# Reshaping a minibinder against translation initiation factor IF-3

The target is IF-3 from the Patescibacteria group, a factor that helps bacterial ribosomes begin translation. Its site combines hydrophobic side chains from strands and a helix with a rim of loops and charged residues.

Target sequence: MRISHKKRKPEPKKIFFRNEGISAPEILVLDSAGANVGVLKTGEAIRRAREEELDLVLINPKSTPPVAKIMDFGQFRYQQEKEERIKQAHQHETEVKGVRLSLRIGPHDMDIRKIQAIKFLNDGDKVKIEIILRGRETQQKPAAREVVSKFTQMVDADLPVRLDQPVEVQFNKVTAIIAKK

Starting binder, 92 residues in three helices: SYRELGRQAHDIGNEALRVMEAKIRRMRENARSGEERRELRKLESQYERTRELTRRLEALLADPNASDDEIGNAIADLQMYMFWNGLDFLRQ

The two are predicted to dock like this:
């Protein structure tokens, strides 16, 4: 019995036509060493590749005649995927920029903070929305949550966002983290 | 001829570089999200690798003593890299 997991949508990989999957009747062949052996019937080229325990791989399908190379396709695929993993590991991490609000922030200041947040989001950064409650304000946590939610809605109306961190309350601090959708 | 295949591959590589360069310039001006910046970095990496492969082929084609094996491998490396990464859009 096989159970298939539904995976995240993978990035499409290009399909190289190989061996019997090559429909052209004749192809220009590069051998395993890279030398041009000339135009061969596809069946003959496949036979040559098999003698070396290699694949005949179509590398230029649109030339006339198409161009193929005798090579180890499995090793080629492995090296390409390895190189992709190495480059992804060296990618720069996204920064998180703070945008501070106050419990009693007015509409004008709210709009200024929105413009600032949109700038950070467009630069590829995440935005941490933060209210620090002081003194008697620490009793107004529900109101602070509403200010953060309203600000998020205002930003979302102008630039679609997702919540990376939902609204959280930690003692005298109310925060959320948003990112561009 | 053999070197004619190399010149054709080299021309295709240079045209791809020109198209990628224009796209990179536009993305540098406009990319703001983390996703857009990751796509820009990916395209910049693909540009540099394609340029390396194209220049290697160019140097071999300019060398009258370059072996057929060196030229053939350079052709394959460039064309397979471009196809693997979807950079053969010029033939669409």

All structures and binding effects described here come from computational prediction, and none has been measured. Each round modifies the baseline, the best design up to that point.

## Round 1: D69L

Binder D69, in helix 3, rests against target A33. With leucine in its place, the modelled interface deteriorates and the binder has no reliable placement. The position may prefer a polar side chain, though there are no new contacts to confirm this.

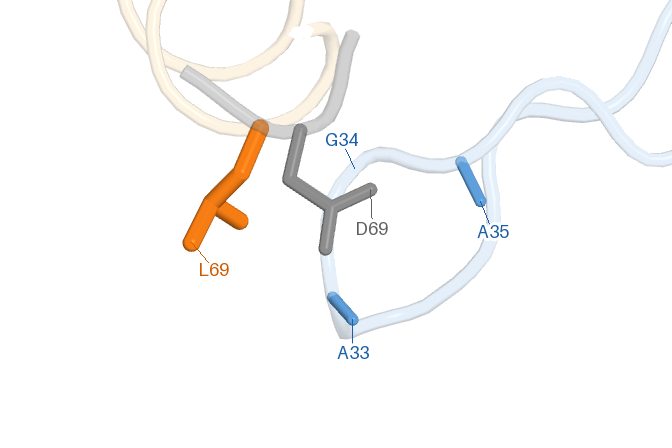
D69L beside target A33, G34 and A35, with the old side chain gray, the new one orange and target residues blue. These views use one predicted model apiece and draw its polar contacts as dashes; the text counts only contacts that most of the models share.

## Round 2: R38S

In helix 2, binder R38 only grazes target T94. The modelled interface deteriorates on changing it to serine, and the pose becomes uncertain. So faint a contact does not explain the loss.

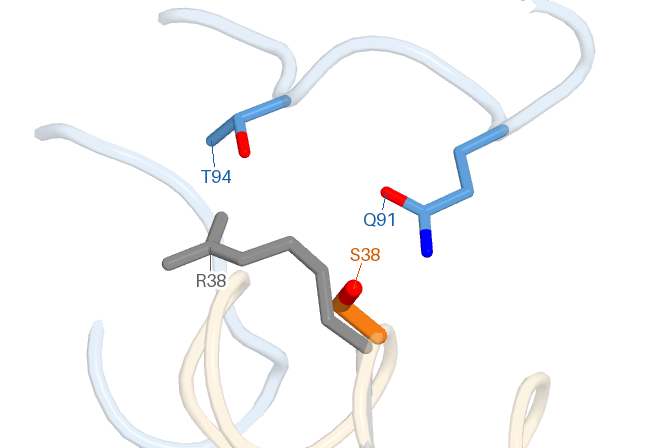
R38S near target Q91 and T94, with the variant superimposed on the earlier pose.

## Round 3: G34Y+F83Y

Binder G34 brushes target T94, while binder F83 lies against target K14 and F16. With tyrosine at both positions the modelled interface is essentially unchanged, so the baseline stays. Y34 finds no stable partner. Y83 keeps the old contacts, adds target I15 and hydrogen-bonds to its backbone, perhaps gaining no more than it costs to strip water from the hydroxyl.

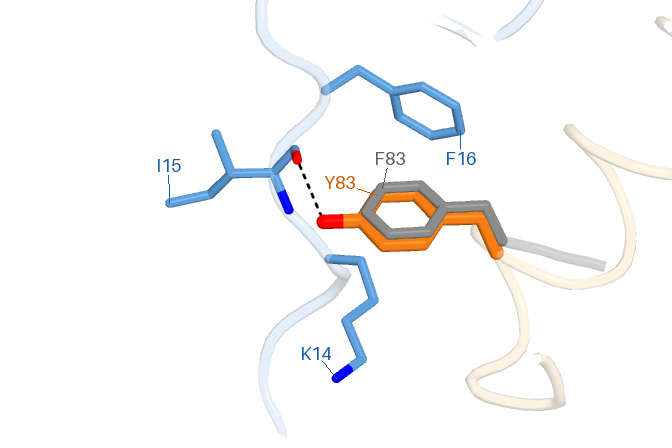
F83Y with target K14, I15 and F16.

## Round 4: N73D

Binder N73, in helix 3, hydrogen-bonds to target K69 and the backbone of target A33. Aspartate makes the modelled interface deteriorate sharply, leaving no dependable pose. The two side chains are similar in shape, so a likely cause is the loss of the amide's ability to donate a hydrogen bond to a backbone carbonyl.

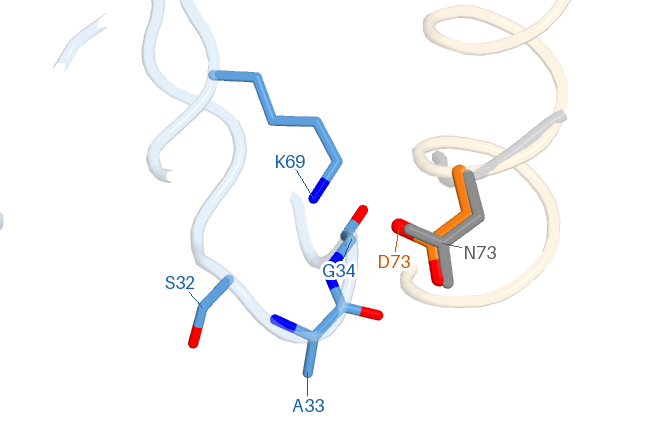
N73D superimposed on the earlier pose, with target S32, A33, G34 and K69.

## Round 5: Y2M

At the start of helix 1, binder Y2 contacts target L30, A35 and N36 and hydrogen-bonds to the backbone of target G34. The modelled interface improves with methionine, which enters the baseline. M2 keeps L30 and N36 without the hydrogen bond, and binder D69 moves from target A33 to A35. A flexible hydrophobic chain probably fits this edge more easily than a rigid ring.

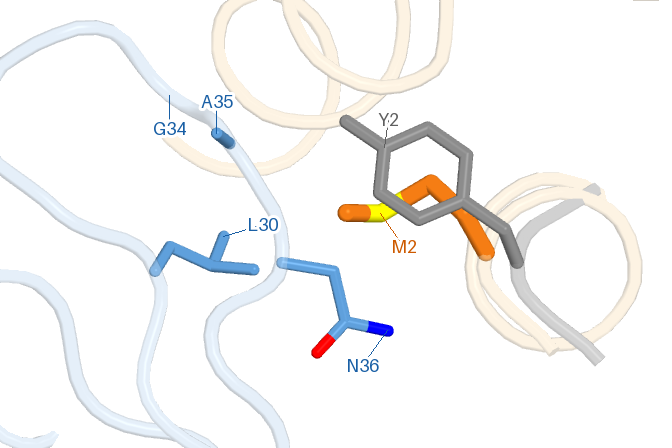
Y2M with target L30, G34, A35 and N36.

## Round 6: R32W+A76F

Binder R32 sits in a loop without a lasting target contact, whereas binder A76 in helix 3 meets target K69. The pair causes a large deterioration of the modelled interface, and no trustworthy pose emerges. Crowding by phenylalanine in a space suited to alanine seems likely, but neither substitution is tested alone.

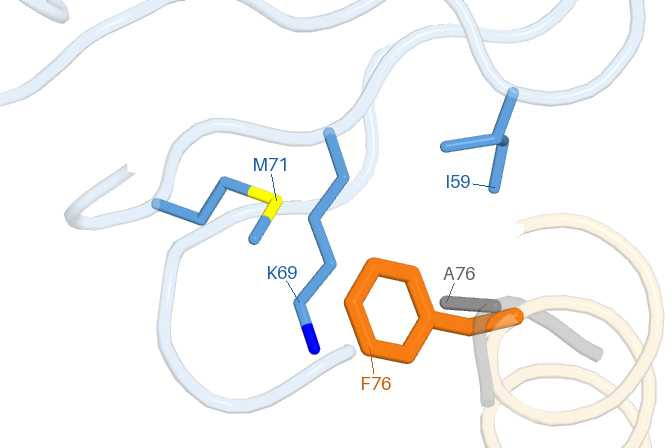
A76F with target I59, K69 and M71.

## Round 7: K42D+Q79W

Binder K42 in helix 2 just reaches target Q91, and binder Q79 in helix 3 skims target I59 and N60. Here the modelled interface improves, and both substitutions are carried forward.

W79 lies against target I59, N60 and V67, while D42 remains at the fringe of Q91. Binder M2 picks up target A35, binder D69 regains target A33, and binder R38 approaches the like-charged target R8. The indole covering a largely hydrophobic patch is a plausible explanation, although its share cannot be separated from that of the charge reversal.

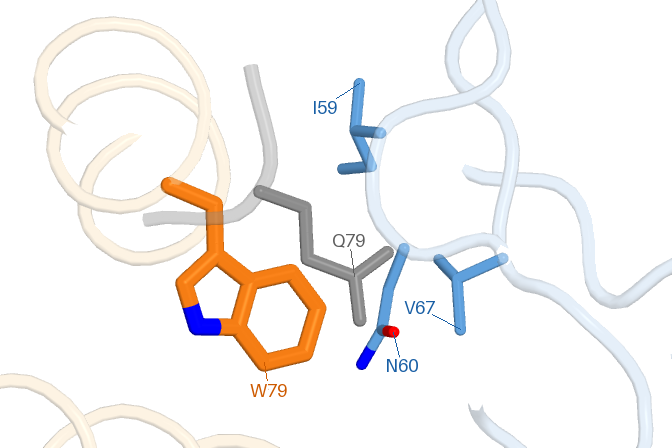
Q79W with target I59, N60 and V67.

## Round 8: S33R+E36Y

Neither binder S33, in a loop, nor E36, in helix 2, engages the target consistently. The modelled interface holds level, and the pair is not kept. The pose shifts and binder R38 leaves target R8, but the new side chains also lack partners, which probably accounts for the indifference.

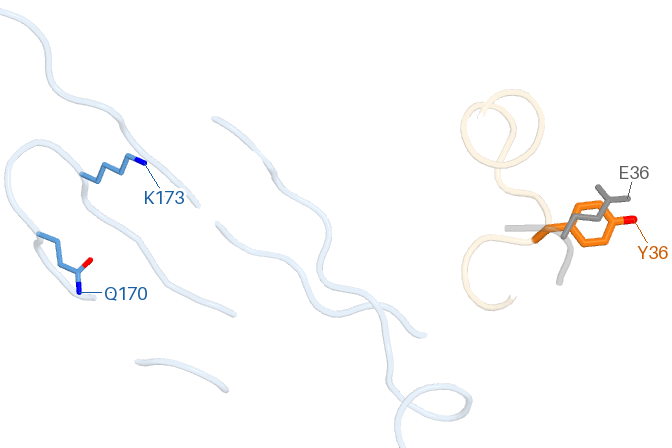
E36Y with target Q170 and K173.

## Round 9: G72A

Binder G72, in helix 3, lightly touches target L30 and G34. Adding a methyl group makes the modelled interface deteriorate severely. A72 presses on L30, the binder moves, and its M2 and D69 lose target A35 and A33, respectively. Glycine appears to let the helix approach more closely than even alanine allows.

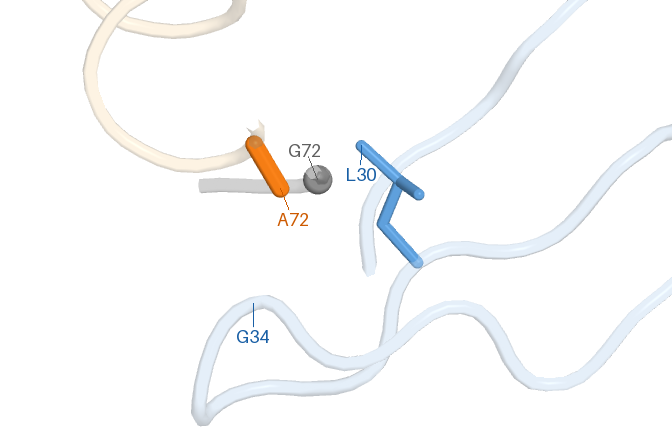
G72A with target L30 and G34.

## Round 10: F83M

In this baseline, binder F83 in helix 3 lies along target K14, I15 and F16. Methionine improves the modelled interface and is retained. In an adjusted pose, M83 keeps F16 and reaches target I59 and P61. Its flexibility likely gives access to a hydrophobic patch that neither phenylalanine nor tyrosine occupies.

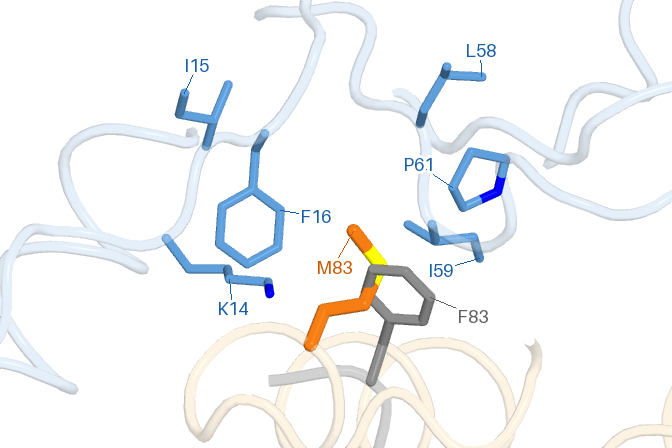
F83M with target K14, I15, F16, L58, I59 and P61.

## Round 11: R32G

Binder loop residue R32 has no regular partner on the target. Replacing it with glycine leaves the modelled interface about as good as before, and the baseline stands. The pose moves, but G32 is equally unengaged, suggesting that this side chain is dispensable.

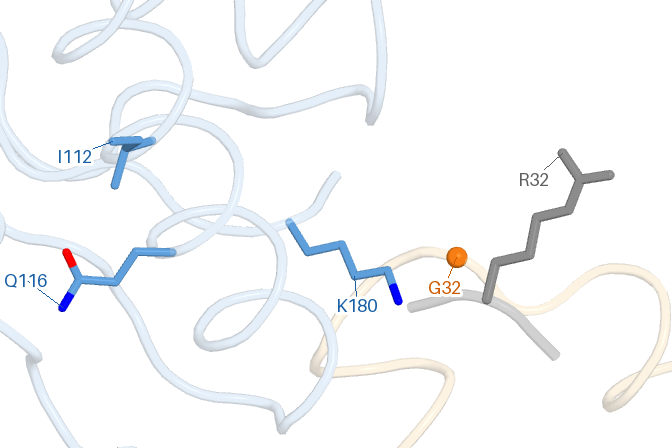
R32G with target I112, Q116 and K180.

## Round 12: I12E+F89E

Binder I12 in helix 1 grazes target N60, and binder F89 in the terminal loop makes no persistent contact. With both changed to glutamate, the modelled interface improves, giving a new baseline.

E89 forms a salt bridge with target K14, E12 still only brushes N60, and binder Q8 gains a hydrogen bond to target S63. Acidic groups plausibly suit this lysine-rich rim, but the credit belongs to the pair.

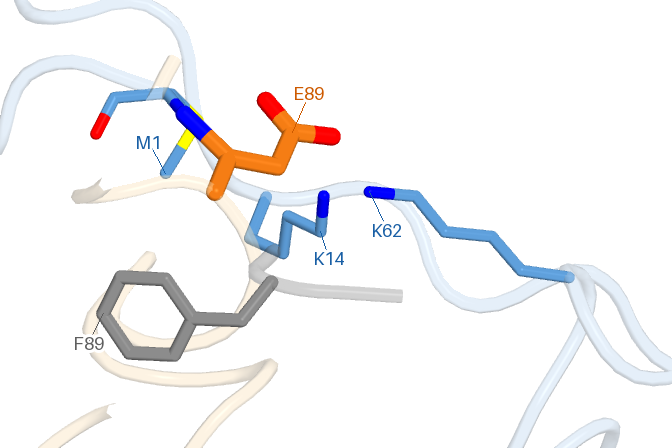
F89E with target M1, K14 and K62.

## Round 13: E21Y

Binder E21, in helix 1, lies outside the contact surface. Tyrosine brings no appreciable change in the quality of the modelled interface and is not adopted. Y21 also lacks a partner, the probable reason. The pose shifts, and binder D42 loses a hydrogen bond to target Q91 and binder W84 its packing against target E84, without evident cost.

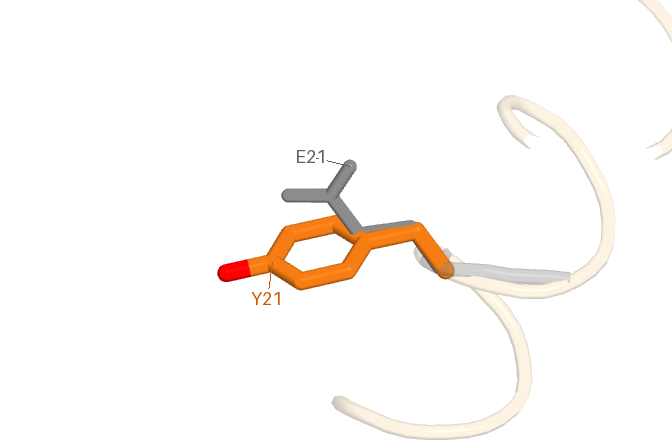
E21Y with the old binder superimposed on the new pose and no target residue near enough to draw.

## Round 14: Q8S+R38D

Binder Q8 hydrogen-bonds to target S63, while binder R38 now skims target Q91. The modelled interface comes out about even, so neither substitution is kept. The shorter S8 loses the hydrogen bond, and D38 settles against Q91. Either both effects are minor or they cancel.

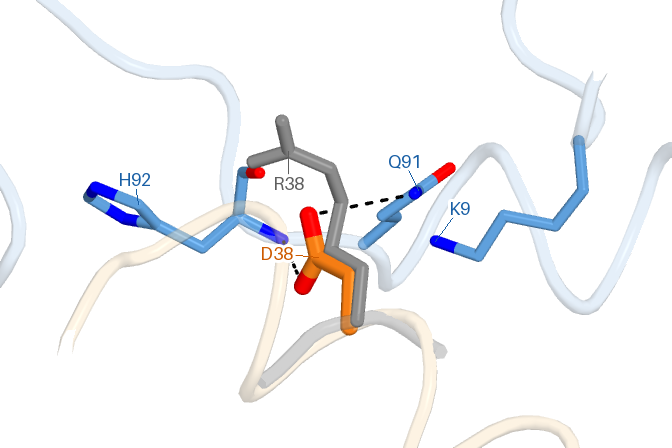
R38D near target K9, Q91 and H92, with the old binder superimposed on the new pose.

## Round 15: G72A

Binder G72 still makes glancing contact with target L30 and G34, in a baseline that now includes M83, E12 and E89. With alanine, the modelled interface deteriorates, and glycine stays. A72 contacts both target residues, but binder M2 loses target A35 and binder L5 loses target L28 and V67. The methyl seems to act as a wedge that loosens helix 1.

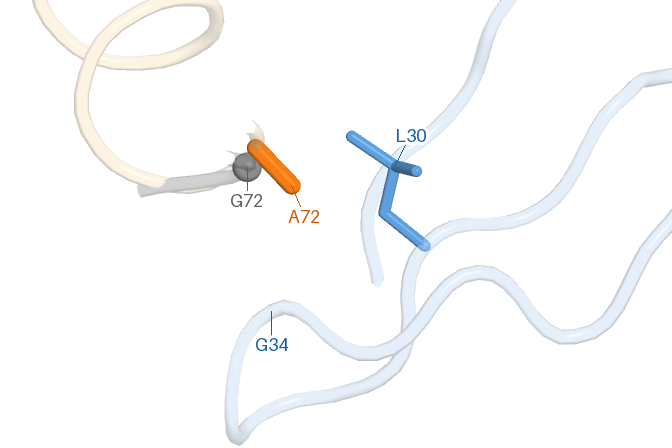
G72A beside target L30 and G34.

## Round 16: R25L+M80Y

Binder R25 in helix 1 has no stable contact, whereas binder M80 in helix 3 nestles among target F16, I59, M71, F73 and F76. The modelled interface deteriorates greatly, and the pair is dropped.

L25 remains unengaged. Y80 gains target V57 but gives up F16 and F73. As the pose shifts, binder R49 loses its salt bridge to target E83, binder N73 its hydrogen bond to target K69, and binder M83 its contact with target P61. A rigid, polar-tipped ring probably fits this pocket poorly, though M80Y is not tested alone.

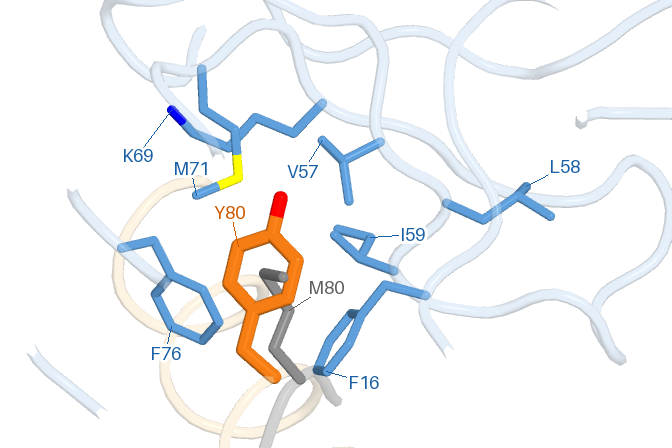
M80Y with target F16, V57, L58, I59, K69, M71 and F76.

## The resulting design

The best design carries Y2M+I12E+K42D+Q79W+F83M+F89E. Its interface is confidently modelled and predicted to be far better than that of the starting binder.

Final sequence: SMRELGRQAHDEGNEALRVMEAKIRRMRENARSGEERRELRDLESQYERTRELTRRLEALLADPNASDDEIGNAIADLWMYMMWNGLDELRQ

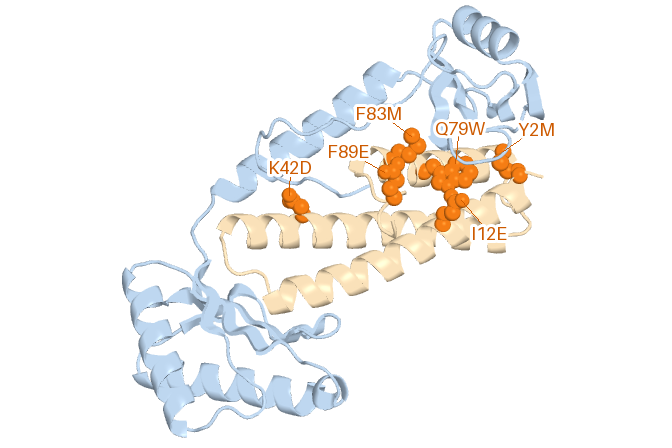
The final complex, with the target pale blue, the binder pale orange and side chains that differ from the start as orange spheres.

## What this target wants from a binder

The predictions favor a hydrophobic face on binder helix 3: a broad aromatic at 79 and flexible methionines at 80 and 83, all converging on target I59. Binder W84, never varied, spans target F16 and the target helix from F76 to E84. Binder M2 and L5 extend the nonpolar surface over target L30 and L28, and the amide of binder N73 links target A33 and K69.

At the rim, the favored design pairs opposite charges: binder D88 and E89 with target K14, binder D42 with target K87, binder E35 with target K7, and binder R49 with target E83. Their individual worth is untested.

The models argue against even alanine at binder position 72, aspartate at 73, leucine at 69 and serine at 38. On the evidence of paired substitutions, aromatic rings at 76 and 80 are probably best avoided too. Substitutions confined to positions without target contacts offer little predicted gain.